# Editing a minibinder against a DUF6794 domain-containing protein

The target is a DUF6794 domain-containing protein from a Saprospiraceae bacterium.

Target sequence: MVRSTKYIILALIVSCCSYLNGQNLVSTQAEYDSLYAINIKLTKINDVYIPKDLEDAHRRILKLTPASSIKKFKMGEELSVCEKLHFGIGRWMIYNWNFYDGSRLSHFLKQKGLLHPDDMAQFILRTLHKHLNKKEIDEKEIVEYLADKRKKAMEKKRNR

Starting binder sequence: MTEKEKEFEKLKKQMKAAAEEYPDALPEGYTEEDMEFTIELILTLSPKETFSILMKALDGDLQ

The predicted pose of the binder on its target:
Amino acid sequence: MVRSTKYIILALIVSCCSYLNGQNLVSTQAEYDSLYAINIKLTKINDVYIPKDLEDAHRRILKLTPASSIKKFKMGEELSVCEKLHFGIGRWMIYNWNFYDGSRLSHFLKQKGLLHPDDMAQFILRTLHKHLNKKEIDEKEIVEYLADKRKKAMEKKRNR
Amino acid sequence: MTEKEKEFEKLKKQMKAAAEEYPDALPEGYTEEDMEFTIELILTLSPKETFSILMKALDGDLQ
């Protein structure tokens, strides 16, 4: 009993150290997954309303944007105006709608095949432009366009 | 480093990476100062104020 107790205490100390080390190696990923699961259910993050889906995102943009600016956006060429807005409104959406850390909107967009926050922002702008011009929206075509553009950009980085 | 300064640097890294991936989206003559101005707007103004200013980029007013 007494000798077994000494070995049990030593084994517990070793197990505790291994447990803590193993927990540290996984804890950042487990923490991210736990926060993501919370974030995708929130209606607000950092006091900013998070759209629940694409239609809600469009309504929010239209509500926040002066009518003259919407008219200019609508009248421009789709790819050109959406790209011109990327480093302004596009990056605003990525930050405020929490696309990097997860939100109910980014989770919805991931289910459409959009894996990168910058592509999520472009998808929202491209679909809004089509909507305002009363065009049919082929979401799969837009997702594939953005994925192909990203693939080509990554190939250029690798070859330089 | 303050929390706001940490957010500023995080956004700057993300936007620099995006510029390499979306180079055609950058306005001609876009500088690091323009990027930093955009980040400051995003971090300091209400959503409505920020949208109003950033949408004026279609007018060239923020160029």

All structures and effects on binding described here are computed predictions, not experimental measurements.

## Round 1: Leu43→Ser

Swapped into the starting design, our first baseline, Leu43→Ser impairs predicted binding. Leu43, in the binder's second helix, rests against target Tyr95. Serine still reaches that ring, but its small polar side chain probably makes a poorer partner for an aromatic surface.

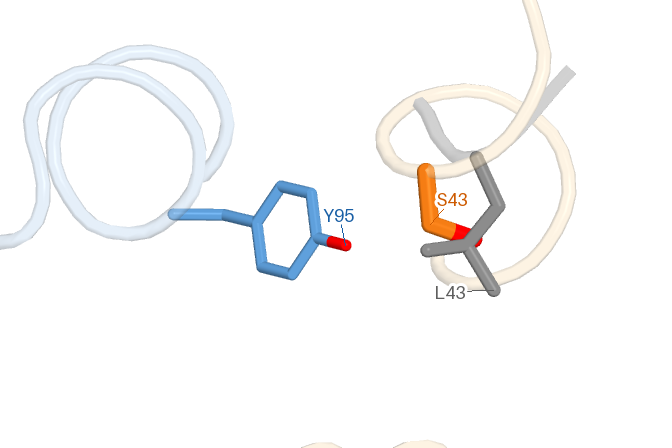
Leu43→Ser beside target Tyr95, with the old side chain in gray, the new one in orange and target residues in blue. Dashes in these pictures mark polar contacts in a single prediction; a bond that most other predictions lack is treated as absent in the text.

## Round 2: Glu20→Met

What Glu20→Met does to predicted binding, relative to the baseline, is reduce it sharply. Glu20, in the binder's first helix, lies against target Lys157 and forms a salt bridge with it. Neutral methionine cannot pair charges this way, which may explain the loss, although the variant's placement is too uncertain for its contacts to be read.

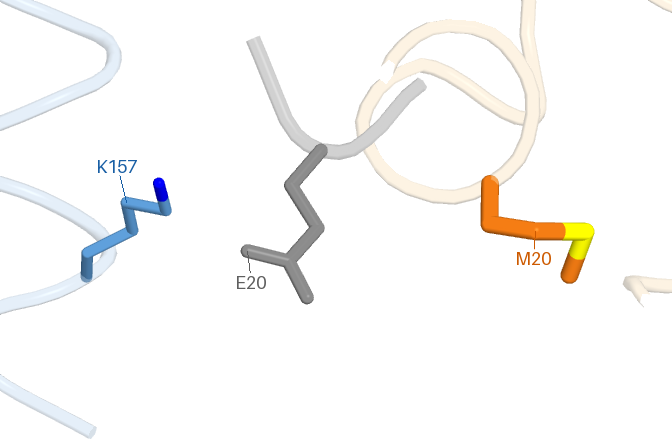
Glu20→Met near target Lys157, with the variant laid onto the baseline's pose.

## Round 3: Gln14→Trp

Where Gln14→Trp is made, the binder's predicted affinity drops steeply. Gln14, also in the binder's first helix, hydrogen-bonds to target Arg91 and touches target Tyr100. The variant yields no reliable pose, so we can only infer a cause: tryptophan lacks glutamine's hydrogen-bond-accepting oxygen and may also be too bulky.

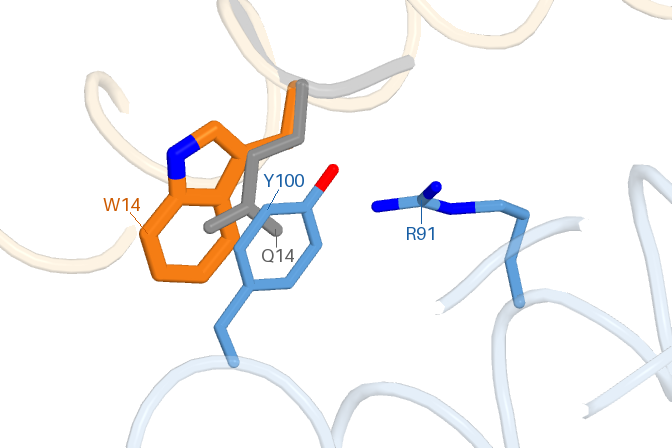
Gln14→Trp near target Arg91 and Tyr100, with the variant laid onto the baseline's pose.

## Round 4: Lys48→Val

Introduced into the baseline, Lys48→Val weakens modelled binding. Lys48, in the binder's third helix, only grazes target Leu64, whereas valine settles against it. The added nonpolar contact is apparently not enough, perhaps because valine, branched close to the backbone, is poorly suited to a helix.

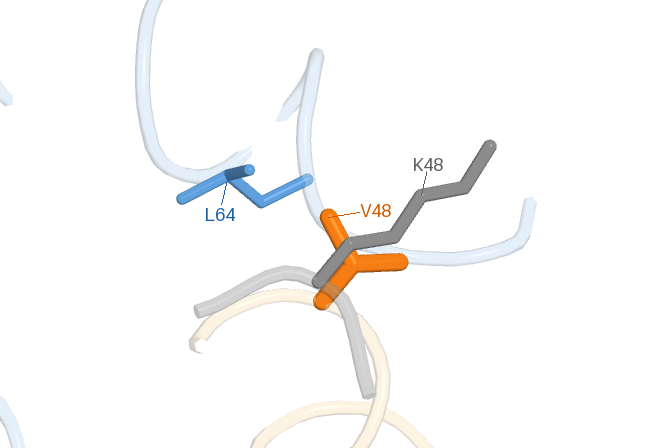
Lys48→Val beside target Leu64.

## Round 5: Lys48→Glu

The effect of Lys48→Glu on predicted binding is to improve it. Where lysine merely brushes target Leu64, glutamate lies against it and adds a salt bridge to target Arg60. Valine also makes the leucine contact without benefit, so placing a negative charge beside the arginine is the likelier source of the gain. Glu48 joins the baseline.

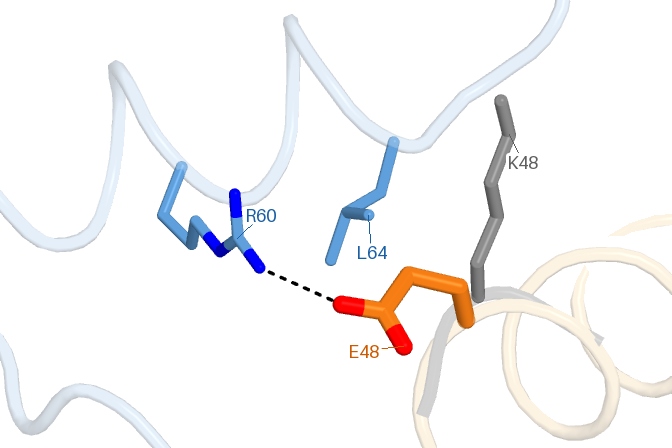
Lys48→Glu near target Arg60 and Leu64, with the earlier binder laid onto the new pose.

## Round 6: Ile42→Ala

With Ile42→Ala in place, computed affinity falls a long way. Ile42, in the binder's second helix, sits against target Arg91 and Tyr95, while alanine keeps only a faint touch on the tyrosine. The pose shifts, and contacts change as far away as binder Tyr22 and Phe51. The larger hydrophobic side chain seems to help seat the whole binder.

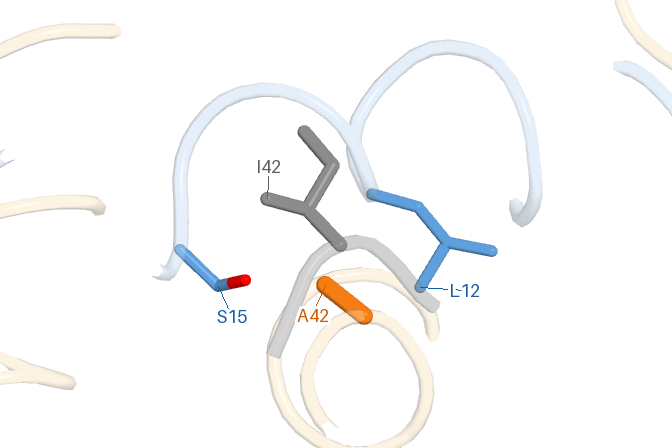
Ile42→Ala with target Leu12 and Ser15 drawn, and the earlier binder laid onto the new pose.

## Round 7: Ala25→Asp

Swapped into the baseline, Ala25→Asp impairs predicted binding. Ala25, in the loop after the binder's first helix, nestles against target Glu83 and Phe87. Aspartate gains a salt bridge to target Lys149, but gives up the phenylalanine contact and brings its negative charge close to target Glu83. Repulsion and lost packing plausibly outweigh the new bridge.

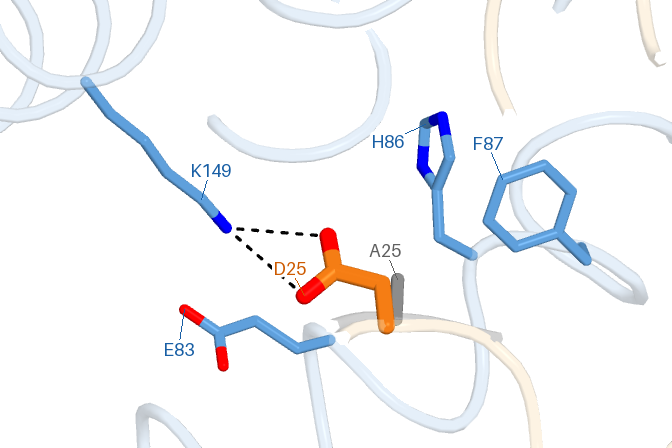
Ala25→Asp among target Glu83, His86, Phe87 and Lys149.

## Round 8: Glu33→Arg

What Glu33→Arg does to modelled binding is improve it greatly. Neither side chain makes a consistent contact with the target from this position in the binder's second helix, so the contacts do not explain the result. An effect on the binder's own fold or overall charge is possible. Arg33 is carried forward alongside Glu48 in the baseline.

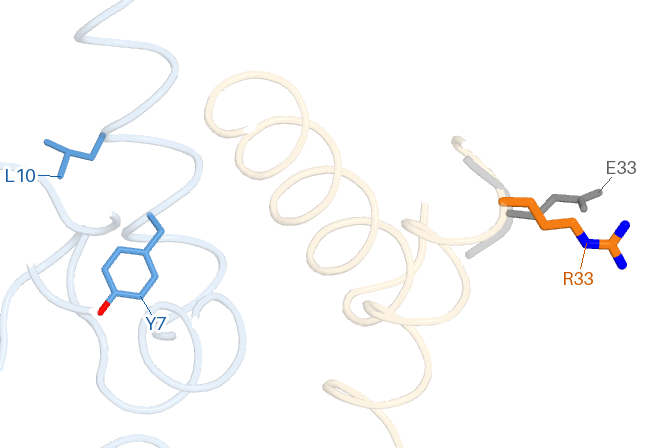
Glu33→Arg with target Tyr7 and Leu10 drawn.

## Round 9: Glu21→Met

Where Glu21→Met is made, predicted affinity falls sharply. Glu21, in the binder's first helix, forms a salt bridge with target Arg150 and touches target Met154, though it also lies near the like charge of target Asp118. Methionine removes that repulsion and rests against target Arg150 and Ala153, but cannot keep the bridge. The charge pair appears to be worth more than the repulsion costs.

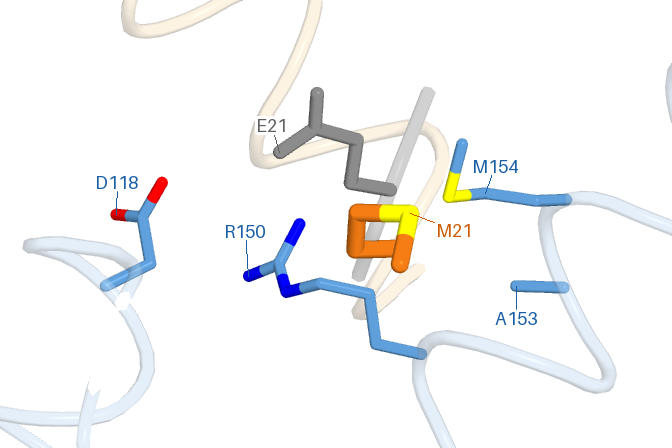
Glu21→Met among target Asp118, Arg150, Ala153 and Met154.

## Round 10: Leu43→Lys

Placed in the baseline, Leu43→Lys weakens computed binding. Lysine touches target Tyr95, as leucine does, while elsewhere binder Thr50 gains a hydrogen bond to target Trp92 and binder Tyr22 loses one to target Asp119. Taken with the serine result, this suggests that the target's ring prefers a fully nonpolar neighbor.

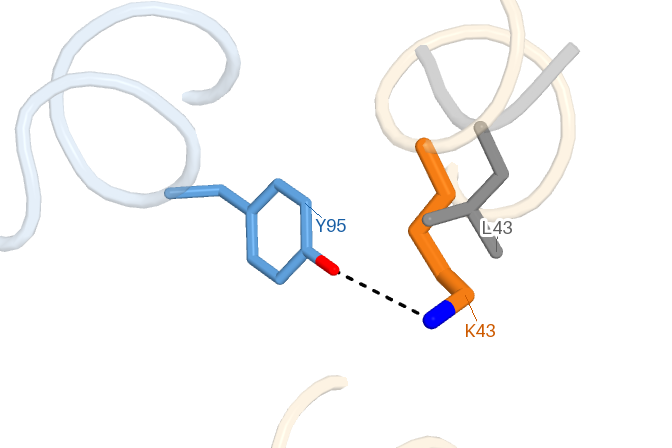
Leu43→Lys beside target Tyr95.

## Round 11: Gln14→Leu

Relative to the baseline, the effect of Gln14→Leu is a large reduction in predicted binding. Leucine preserves the contact with target Tyr100 but cannot hydrogen-bond to target Arg91, and binder Ile42 loses touch with that arginine too. Since leucine is close to glutamine in size, the missing polar group is a likelier cause than crowding.

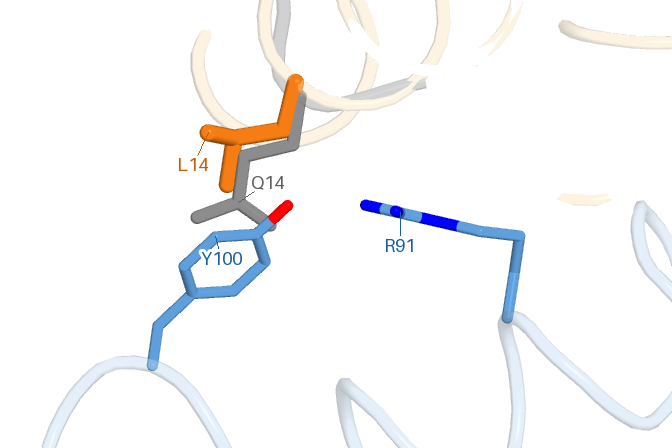
Gln14→Leu beside target Arg91 and Tyr100.

## Round 12: Gln14→Glu

Where Gln14→Glu is made, modelled affinity slips. Glutamate stays against target Tyr100 and replaces the hydrogen bond to target Arg91 with a salt bridge. It costs less than tryptophan or leucine, consistent with the arginine favoring an oxygen partner. The contacts do not show why the neutral amide does better still, though a charged group may pay more for shedding its water.

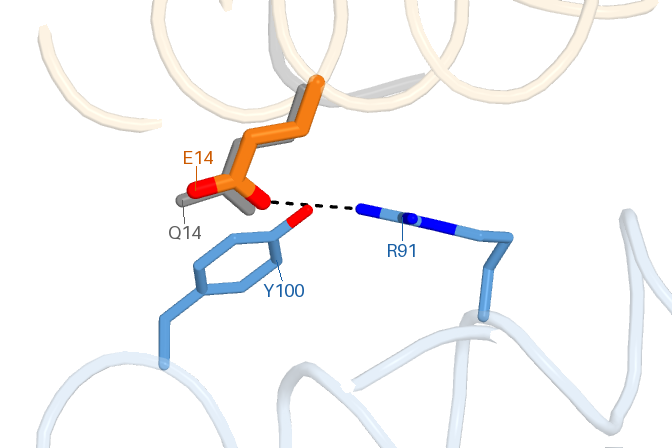
Gln14→Glu beside target Arg91 and Tyr100.

## Round 13: Phe51→Tyr

Swapped into the baseline, Phe51→Tyr boosts predicted binding. Phe51, in the binder's third helix, sits among target Ile61, Leu64, Ile89 and Trp92. Tyrosine gives up the first of these contacts, keeps the rest, and both touches and hydrogen-bonds to target Thr65. Nearby, binder Pro47 gains a backbone hydrogen bond to target Trp92 and a contact with target Asn96, although binder Ile42 loses some packing.

The gain probably comes from keeping an aromatic ring in the pocket while satisfying a polar group at its edge. Tyr51 joins Arg33 and Glu48 in the baseline.

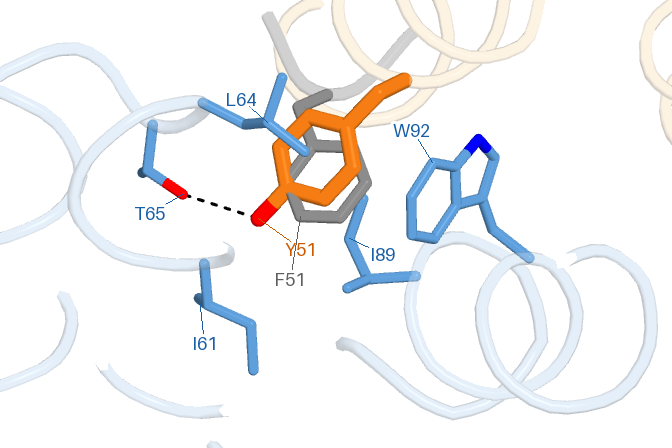
Phe51→Tyr among target Ile61, Leu64, Thr65, Ile89 and Trp92.

## Round 14: Tyr30→Val

What Tyr30→Val does to computed binding is reduce it severely. Tyr30, in the binder's loop, only skims target Phe87. Valine has no lasting target contact, and binder Met55 also loses touch with target Leu85. These modest changes hardly explain so large an effect, so the tyrosine may be helping to hold the loop in shape.

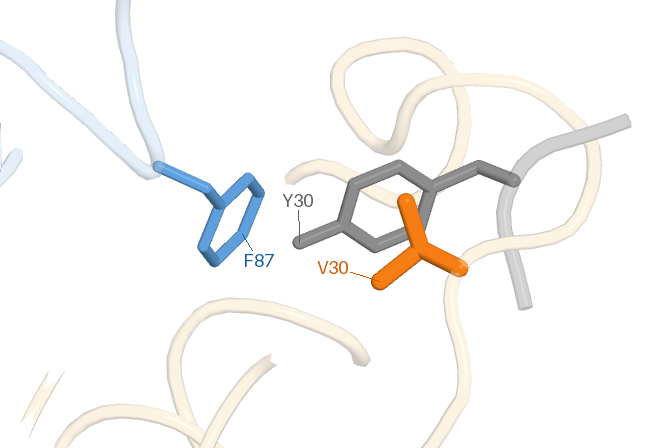
Tyr30→Val near target Phe87.

## Round 15: Leu26→Phe

With Leu26→Phe in place, predicted affinity plunges. Both side chains meet target Phe87 from the binder's loop. Elsewhere, binder Ala25 parts from target Glu83, and binder Leu62 from target Phe73. The larger, flatter side chain may disturb the surrounding fit, a reminder that an aromatic target residue does not always call for an aromatic partner.

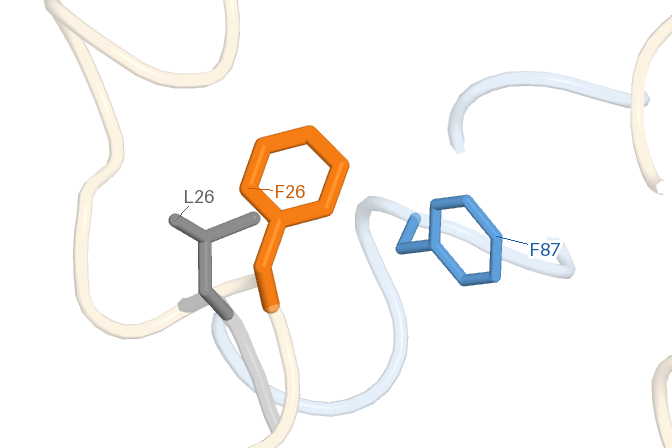
Leu26→Phe beside target Phe87.

## Round 16: Tyr22→Glu

Introduced into the baseline, Tyr22→Glu impairs modelled binding. From the binder's loop, Tyr22 lies against target Asp118, Gln122 and Lys149 and hydrogen-bonds to target Asp119. Glutamate keeps only the lysine, with which it forms a salt bridge. That pairing seems a poor exchange for a broad ring and a hydroxyl that can donate a hydrogen bond to aspartate.

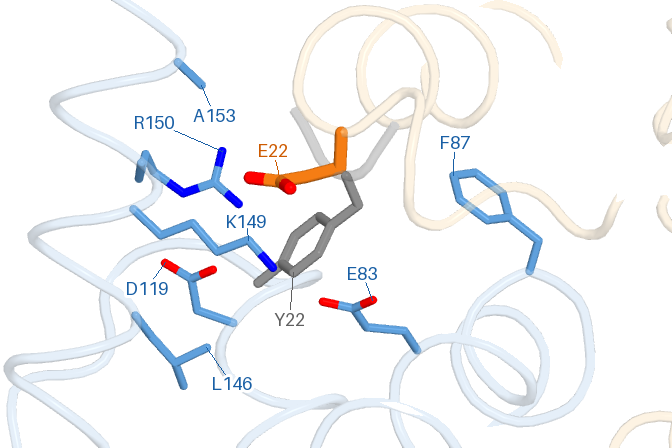
Tyr22→Glu with target Glu83, Phe87, Asp119, Leu146, Lys149, Arg150 and Ala153.

## Round 17: Met55→Phe

The effect of Met55→Phe, relative to the baseline, is to cut predicted binding sharply. Met55, in the binder's third helix, fits among target Thr65, Ser69, Leu85 and Ile89. Phenylalanine keeps these neighbors and also reaches target Ile70 and Phe73. However, the hydrogen bonds from binder Tyr51 to target Thr65 and from the backbone of binder Pro47 to target Trp92 both disappear. The rigid ring probably disrupts a fit that flexible methionine allows.

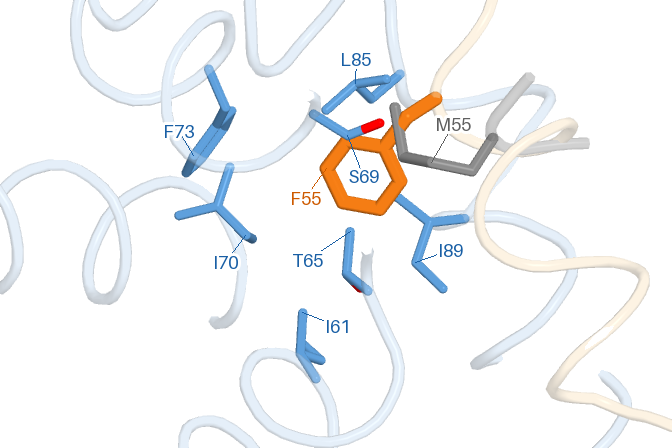
Met55→Phe among target Ile61, Thr65, Ser69, Ile70, Phe73, Leu85 and Ile89.

## Round 18: Glu21→Arg

Where Glu21→Arg is made, computed affinity drops steeply. Glutamate bridges to target Arg150 and touches target Ala153 and Met154. Arginine keeps only the contact with target Arg150, now setting positive charge against positive charge. Since neutral methionine is also very costly here, the lost salt bridge is the simplest shared explanation.

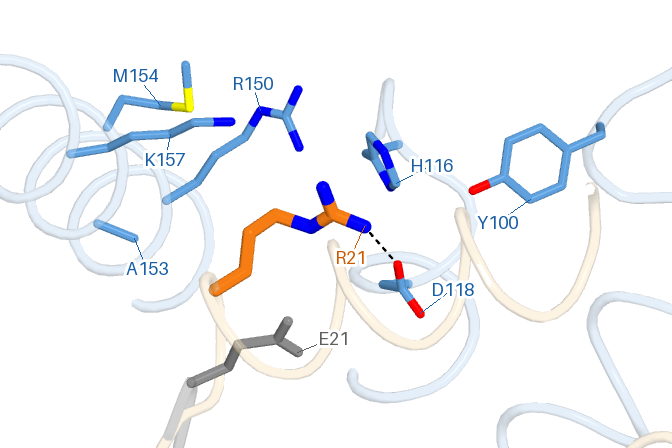
Glu21→Arg with target Tyr100, His116, Asp118, Arg150, Ala153, Met154 and Lys157.

## The resulting design

The best design overall carries Glu33→Arg + Lys48→Glu + Phe51→Tyr and is predicted to bind far better than the starting design, with a confidently modelled interface.

Final binder sequence: MTEKEKEFEKLKKQMKAAAEEYPDALPEGYTERDMEFTIELILTLSPEETYSILMKALDGDLQ

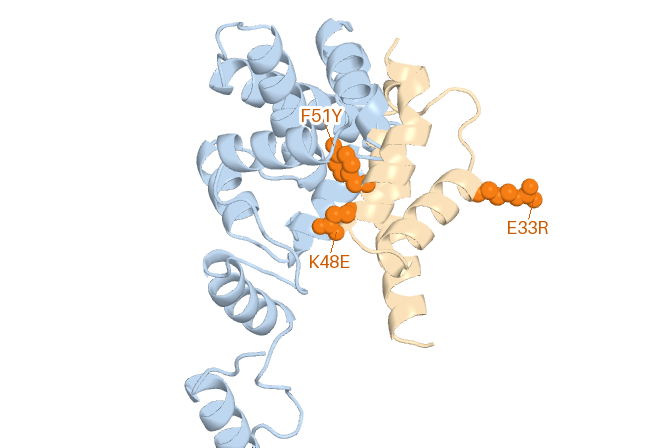
The whole final complex, with the target in pale blue, the binder in pale orange and the side chains that differ from the start as orange spheres.

## What this target wants from a binder

Along the binder's first helix, the predictions favor polar partners for the target's basic residues: glutamates at positions 20 and 21 for target Lys157 and Arg150, and neutral glutamine at 14 for target Arg91.

In the binder's loop, they favor tyrosine at 22 to hydrogen-bond with target Asp119, and small alanine at 25 and leucine at 26 against target Phe87. In the second helix, sizeable nonpolar side chains at 42 and 43 suit target Tyr95. Binder Tyr30 and Arg33 are also strongly preferred, for reasons their contacts leave open.

In the third helix, the predictions favor glutamate at 48 for target Arg60, tyrosine at 51 to lie against target Trp92 and hydrogen-bond with target Thr65, and flexible methionine at 55.

They argue against shrinking binder position 42, making 43 polar, placing valine at 30 or 48, removing the acids at 20 and 21, making 14 hydrophobic, or putting phenylalanine at 26 or 55. Acids at 14, 22 and 25 each gain a salt bridge yet lower predicted binding, so a new charge pair looks most useful where, as at 48, it sacrifices little that is already there.